Scientist: One glutamate, between a tyrosine and a glycine in a loop of the Microgenomates addiction module toxin RelE, faces both an arginine and a lysine of our antibody Fv.

The target is MTTISFSKEAKKFLSKLNSADRNKIAKALKKISANPLVGEKLKGEYEGLFKLYAWPYRVIYGFEDTNKIVLVVTIGHRQGVYKK

The starting Fv is VH: QVQLVESGGGVVQPGRSLRLSCAASGFTFSNYRMHWVRQAPGKGLEWVAVIKSDGSTKYYTDSVKGRFTISRDNSKNTLYLQMNTLRAEDTAVYYCARGPGPRQPFSRGRLDVWGKGTTVTVSS VL: DIQMTQSPSSLSASVGDRVTITCRASQSVFEFLNWYQQKPGKAPKLLIYAGDNLQSGVPSRFSGSGSGTDFTLTISSLQPEDFATYYCQQGLFSSTTFGGGTKVEIK

Predicted structure:
């Protein structure tokens, strides 16, 4: 089935969250695992990546459908992670 | 076997045009982003342009915008670089390189197959 | 644009030495940093992709580490055939960028 892998940056962010905020992220990851295409496609220089909100956070991720792998690229507050 | 072969290089005067070609074989060309990367004599690698697998989206380094056009013909497995208004600083070996397709997060941005290059010399 | 700064620009080392090359990005590129080897007169060859993934056919003495802005290529035991120039490249933006290169000379 779909495997969730985490970047080093995403793991670090998760390690700093309390259990309530980690649960918000877990719900978003469950949606992504069920349907990796659920997120909003990013445009421009970030084309090929997806965004899904877990308010007040968002998850930036990619999906490799050959091996059914999701890479969680970064997690952060809903602004500023991929600013130009 | 996977192969990229560039052609169309030569010696030209400033202000002239050249068209480079890159023939692809051994893989499904239409699934891959394709890049041009150049290297001036004794210098490092400089990315020039990329084209999406279906030809719909193109990006260029600033120094070539408005002068160079990347294109592809998926029916001929061929990548092109139209170089107009050539300048002395465009003198380089030009490499064709294969990028990944969309939605390949572990492969993002990697250039895993390279041609041998074709030399462009712009001098008066 | 994302600027890539490589260090050092050149180095000399003996066969068997551990060699470390660094690459710094002007903003986070997350995991999307690739390493290439280029020998004189040849096209570049992909060594490492996504920070620490070894490309097929590349000897295990090559390894990558880092994420975000700071990345390292390591050659654990330098061999005579490793005389080359090494480039990092950010793969986050479609408008990709190479570092300035590190020339490794064997003494």

Colleague: That is the target's E47. Numbering runs sequentially along each chain; binder residues carry HC or LC for heavy or light chain, and the rest are the target's. Structures and binding changes alike are computed, not measured. Each variant is compared with the reference, the best design so far.

Scientist: Does HC R108→V, in CDR-H3, weaken the hold on the target?

Colleague: Yes, the predicted hold is greatly reduced. The arginine hydrogen-bonds to the backbone of E45 and E47 and rests on L49. Valine is short and has no side-chain donor, a plausible cause, but the variant yields no reliable pose to inspect.

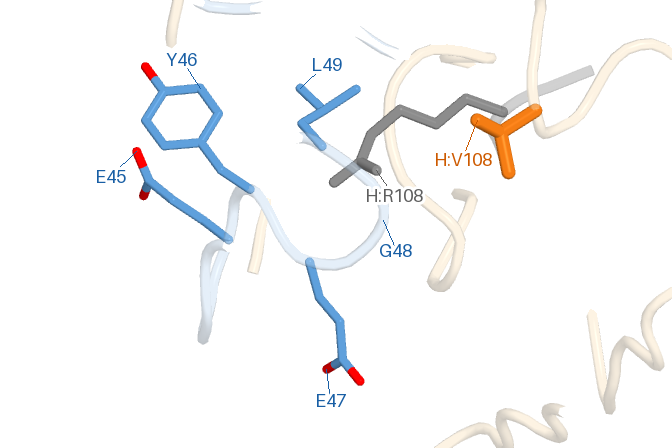
HC R108→V beside target residues E45 to L49, with the old side chain gray, the new one orange and the target blue. Throughout, dashed lines are the polar contacts of just the one model drawn; the description keeps to bonds found in a majority of the models.

Scientist: Tell me plainly whether LC F93→R, in CDR-L3, helps or harms.

Colleague: It helps predicted binding and enters the reference. Phenylalanine only lies against E45 and Y46. Arginine does that too, while adding a salt bridge to E45 and a hydrogen bond to Y46, so its polar tip seems to suit this acidic loop.

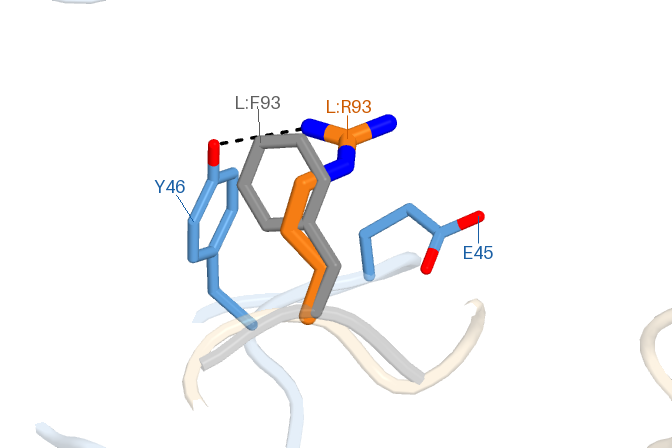
LC F93→R with target E45 and Y46.

Scientist: I'm thinking about LC E31→K in CDR-L1. Worth it?

Colleague: Probably not; binding is predicted to fall sharply. The glutamate touches S7 and K8 and bonds to the K8 backbone. Lysine ends up at L71 instead, and the salt bridge from LC D52 to K8 disappears. Repulsion from K8 may be shifting the binder.

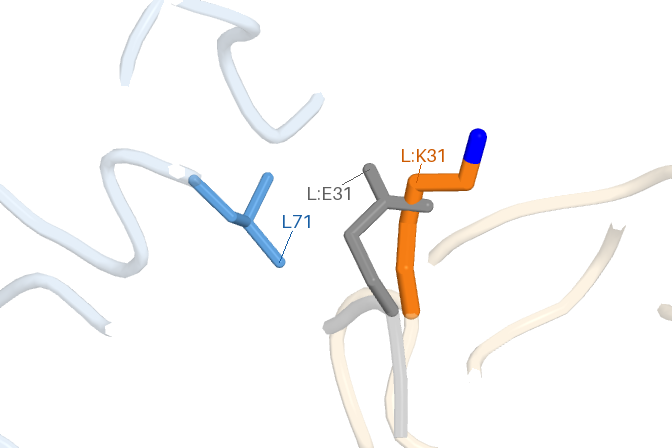
LC E31→K with target L71, the old binder overlaid on the new pose.

Scientist: Assume HC P105→V is introduced in CDR-H3. Is binding predicted to drop?

Colleague: No, it's predicted to rise greatly, and this becomes the reference. Valine keeps proline's packing on G62, F63, E64 and L71, and adds hydrogen bonds from its backbone to F63 and E64. HC R103 and HC F106 gain backbone bonds too, though LC D52 loses its bridge to K8. Proline lacks an amide hydrogen, so replacing it probably lets the loop pair with this strand.

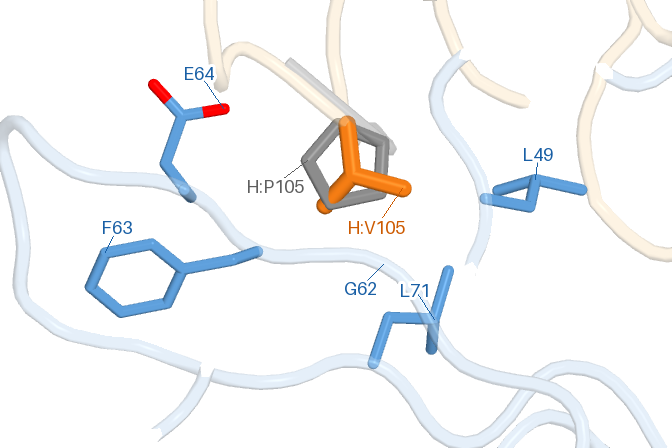
HC P105→V with target G62, F63, E64 and L71.

Scientist: Does binding get worse or better with LC S28→T, in CDR-L1?

Colleague: Most likely neither. Both hydroxyls hydrogen-bond to E9, and the extra methyl brings no evident benefit.

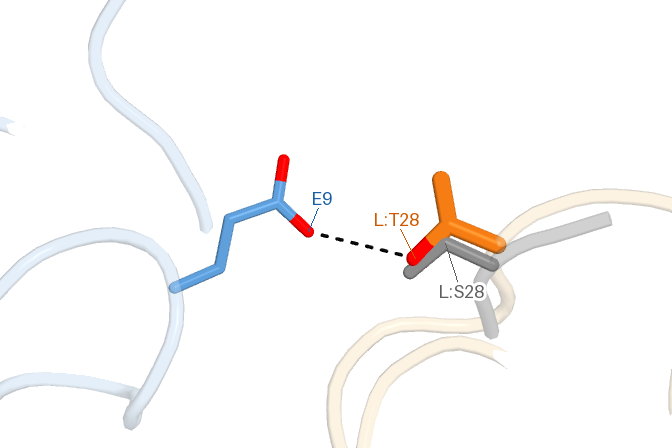
LC S28→T with target E9.

Scientist: Would HC R103→F + HC V105→P + LC R93→L + LC S95→K hurt?

Colleague: Yes, it's predicted to hurt badly. Proline gives up the bonds to F63 and E64, leucine loses the salt bridge and the bond to Y46, and lysine loses serine's bonds to E45. Phenylalanine keeps L37 but trades F63 for F50. The returning proline is a suspect, though no replacement is isolated here.

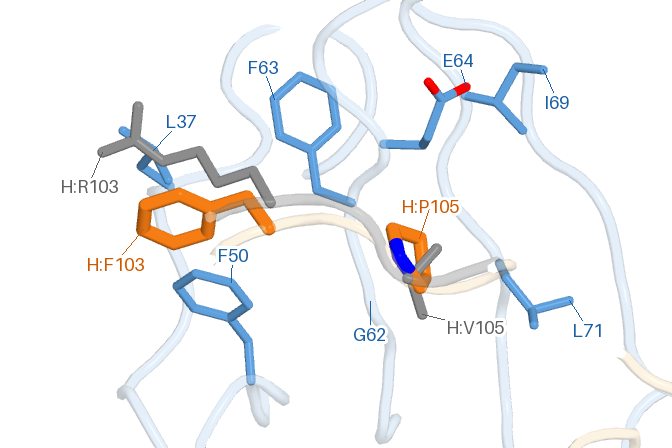
HC V105→P + HC R103→F with target L37, F50 and G62 to E64.

Scientist: Does HC T57→S + HC P102→E + HC R103→Y + LC F30→Y loosen the hold?

Colleague: No, the modelled hold becomes firmer, and the whole set joins the reference. Serine, in CDR-H2, bonds to E47, which threonine only brushes. HC Y103 adds F50 to the arginine's packing on L37 and F63, a natural setting for a ring, and HC Q104 gains a backbone bond with F63. HC E102 just grazes K41, while LC Y30 still covers E9, V73 and T74. The credit can't be divided.

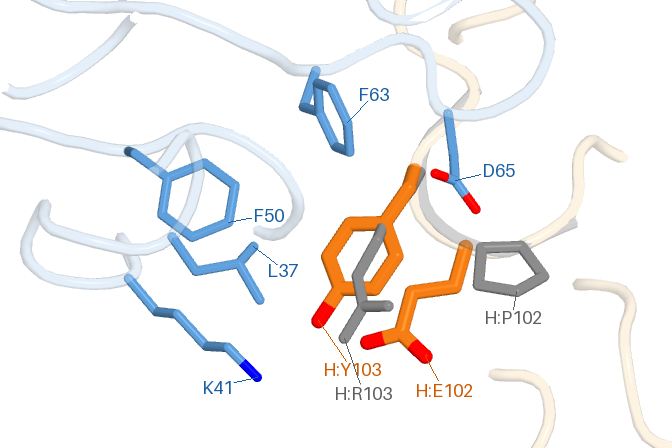
HC R103→Y + HC P102→E with target L37, K41, F50 and F63.

Scientist: Does HC S57→H help or harm?

Colleague: Neither, by the prediction, so serine stays. Histidine scarcely reaches E47, which suggests that serine's hydrogen bond there is dispensable.

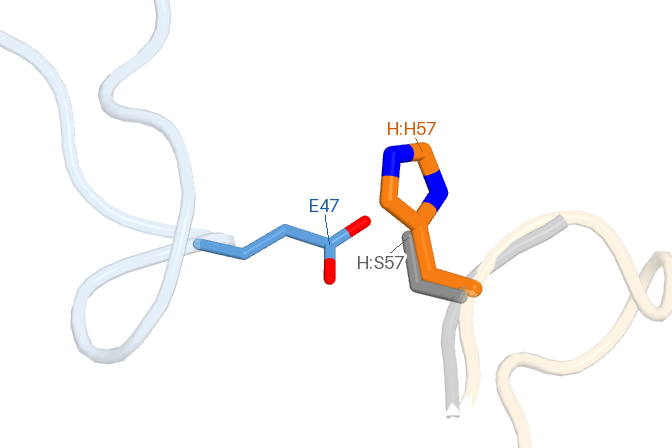
HC S57→H with target E47.

Scientist: Is LC S95→W, in CDR-L3, worth it?

Colleague: Not for binding; no change is expected. Tryptophan leans on E45 in place of serine's hydrogen bonds. HC K52 loses its bridge to E47 and HC R108 its bond to E45, while LC S94 trades a bond to E45 for one to E47. The contacts don't explain why those losses cost so little.

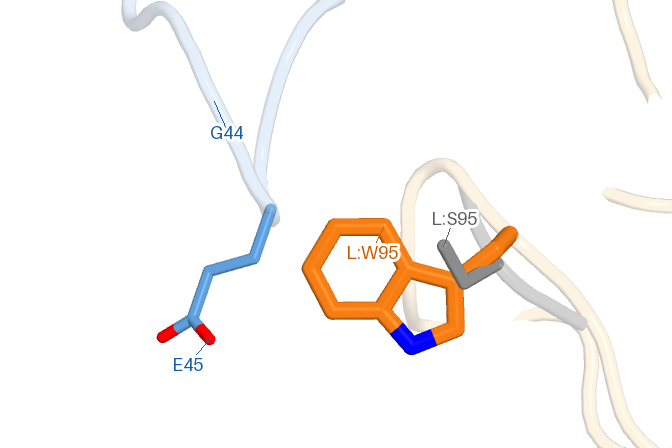
LC S95→W with target G44 and E45.

Scientist: Suppose we make HC S53→D + LC R93→L + LC S94→V + LC S95→R. Does binding drop?

Colleague: No, it's predicted to stay level. Position HC 53 makes no lasting contact either way. Leucine keeps the packing but loses the bond to Y46, valine preserves the backbone bonds to E45, and the new arginine forms a salt bridge with E45. HC K52 lets go of E47. Gains and losses may cancel.

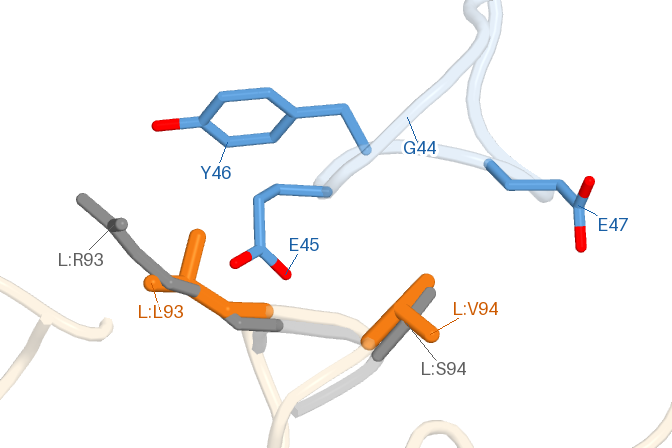
LC S94→V + LC R93→L with target G44 to E47.

Scientist: Is binding worse or better with HC F106→E, in CDR-H3?

Colleague: Most likely neither. Glutamate abandons the ring's packing on I69 and L71 and puts a like charge near E64, which looks costly. But the backbone bond to E64 survives, so perhaps the main chain matters more here.

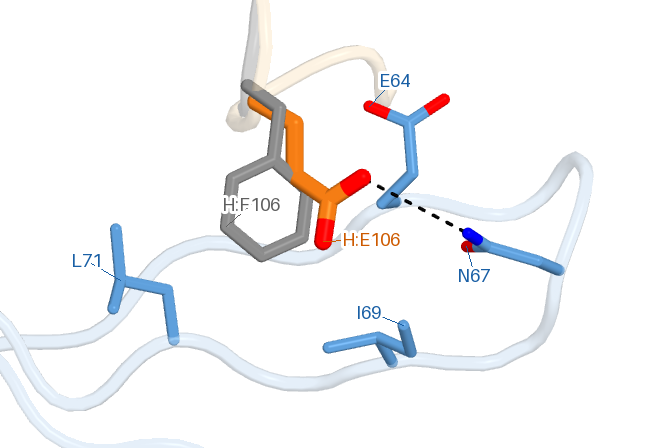
HC F106→E with target E64, I69 and L71.

Scientist: Would HC R108→P hurt how the binder sticks?

Colleague: Yes, it's predicted to hurt a great deal. Proline still touches L49 but makes none of arginine's bonds to the E45 and E47 backbone. HC R33 loses its bridge to E47, and HC Q104 and HC F106 lose their bonds to the strand. Taken with the valine result, this suggests the arginine anchors CDR-H3.

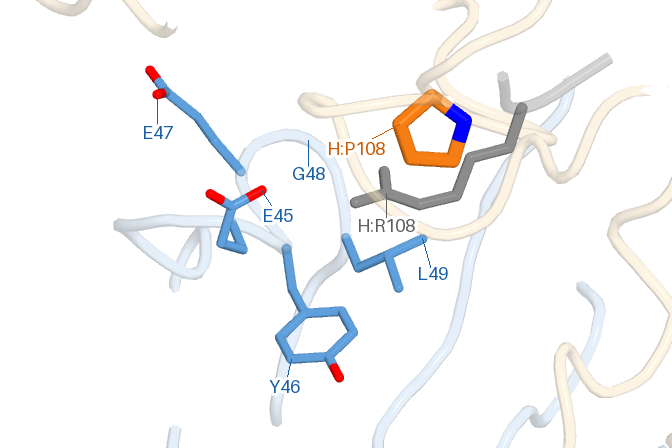
HC R108→P with target E45 to L49.

Scientist: Does HC R33→K, in CDR-H1, reduce the hold?

Colleague: No, the computed hold is essentially unaffected. Arginine forms a salt bridge with E47, whereas lysine hardly touches it, so that bridge appears expendable.

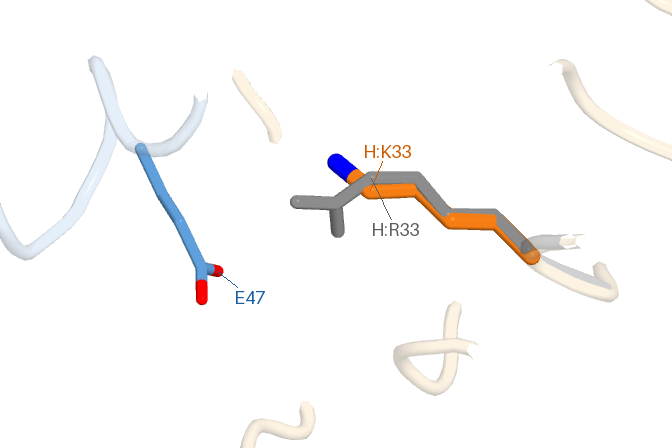
HC R33→K with target E47.

Scientist: And HC Y59→A, in CDR-H2: help or harm?

Colleague: Neither is predicted. Tyrosine rests on G44 and bonds to its backbone; alanine makes no stable contact. HC S57 also loses E47, and HC E102 comes near that like charge. The contacts don't account for the tolerance.

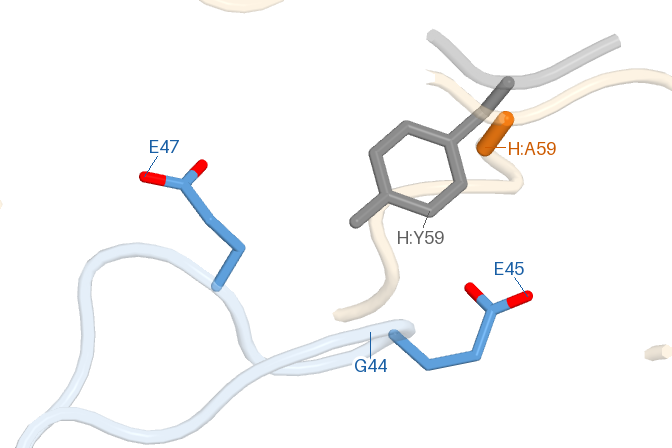
HC Y59→A with target G44, E45 and E47.

Scientist: What about HC R33→A + HC R110→A + HC L111→M + LC R93→K? Worth it?

Colleague: Not for binding, which is expected to hold steady. HC A33 drops the bridge to E47, though HC Y59 gains a hydrogen bond there. The two CDR-H3 positions have no persistent target contact before or after. Lysine keeps the packing on E45 and Y46 without the hydrogen bond.

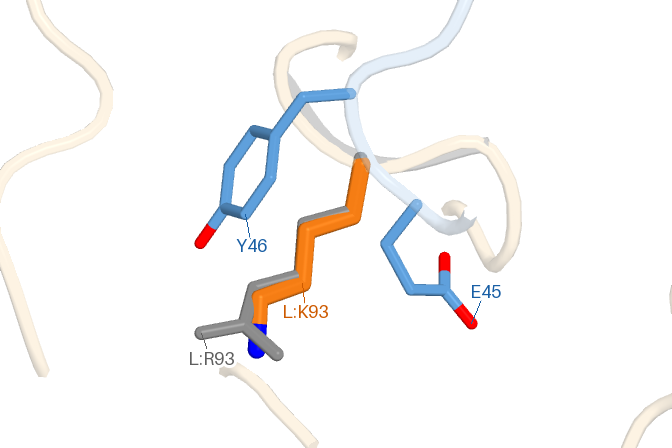
LC R93→K with target E45 and Y46.

Scientist: Which design comes out best overall?

Colleague: The one carrying HC T57→S + HC P102→E + HC R103→Y + HC P105→V + LC F30→Y + LC F93→R. It has a confidently modelled interface and is predicted to bind far better than the start.

Its sequence is VH: QVQLVESGGGVVQPGRSLRLSCAASGFTFSNYRMHWVRQAPGKGLEWVAVIKSDGSSKYYTDSVKGRFTISRDNSKNTLYLQMNTLRAEDTAVYYCARGPGEYQVFSRGRLDVWGKGTTVTVSS VL: DIQMTQSPSSLSASVGDRVTITCRASQSVYEFLNWYQQKPGKAPKLLIYAGDNLQSGVPSRFSGSGSGTDFTLTISSLQPEDFATYYCQQGLRSSTTFGGGTKVEIK

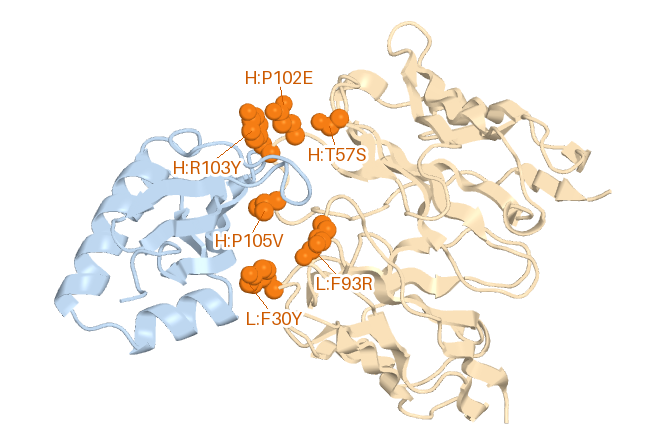
The final complex, with the target pale blue, the binder pale orange and side chains that differ from the start as orange spheres.

Scientist: So what does this target want from a binder?

Colleague: The predictions favor a CDR-H3 whose backbone bonds along F63 to D65, with valine rather than proline at HC 105. They favor arginine at HC 108, reaching the E45 and E47 backbone, and glutamate at LC 31 beside K8. Arginine beats phenylalanine at LC 93, although leucine and lysine pass in some combinations. Tyrosine at HC 103 fits against L37, F50 and F63, but its own share is unknown.

Individual side-chain contacts to E47 look negotiable, and HC 59, HC 106 and LC 95 tolerate quite different residues. The things to avoid are proline at HC 105, valine or proline at HC 108, and lysine at LC 31.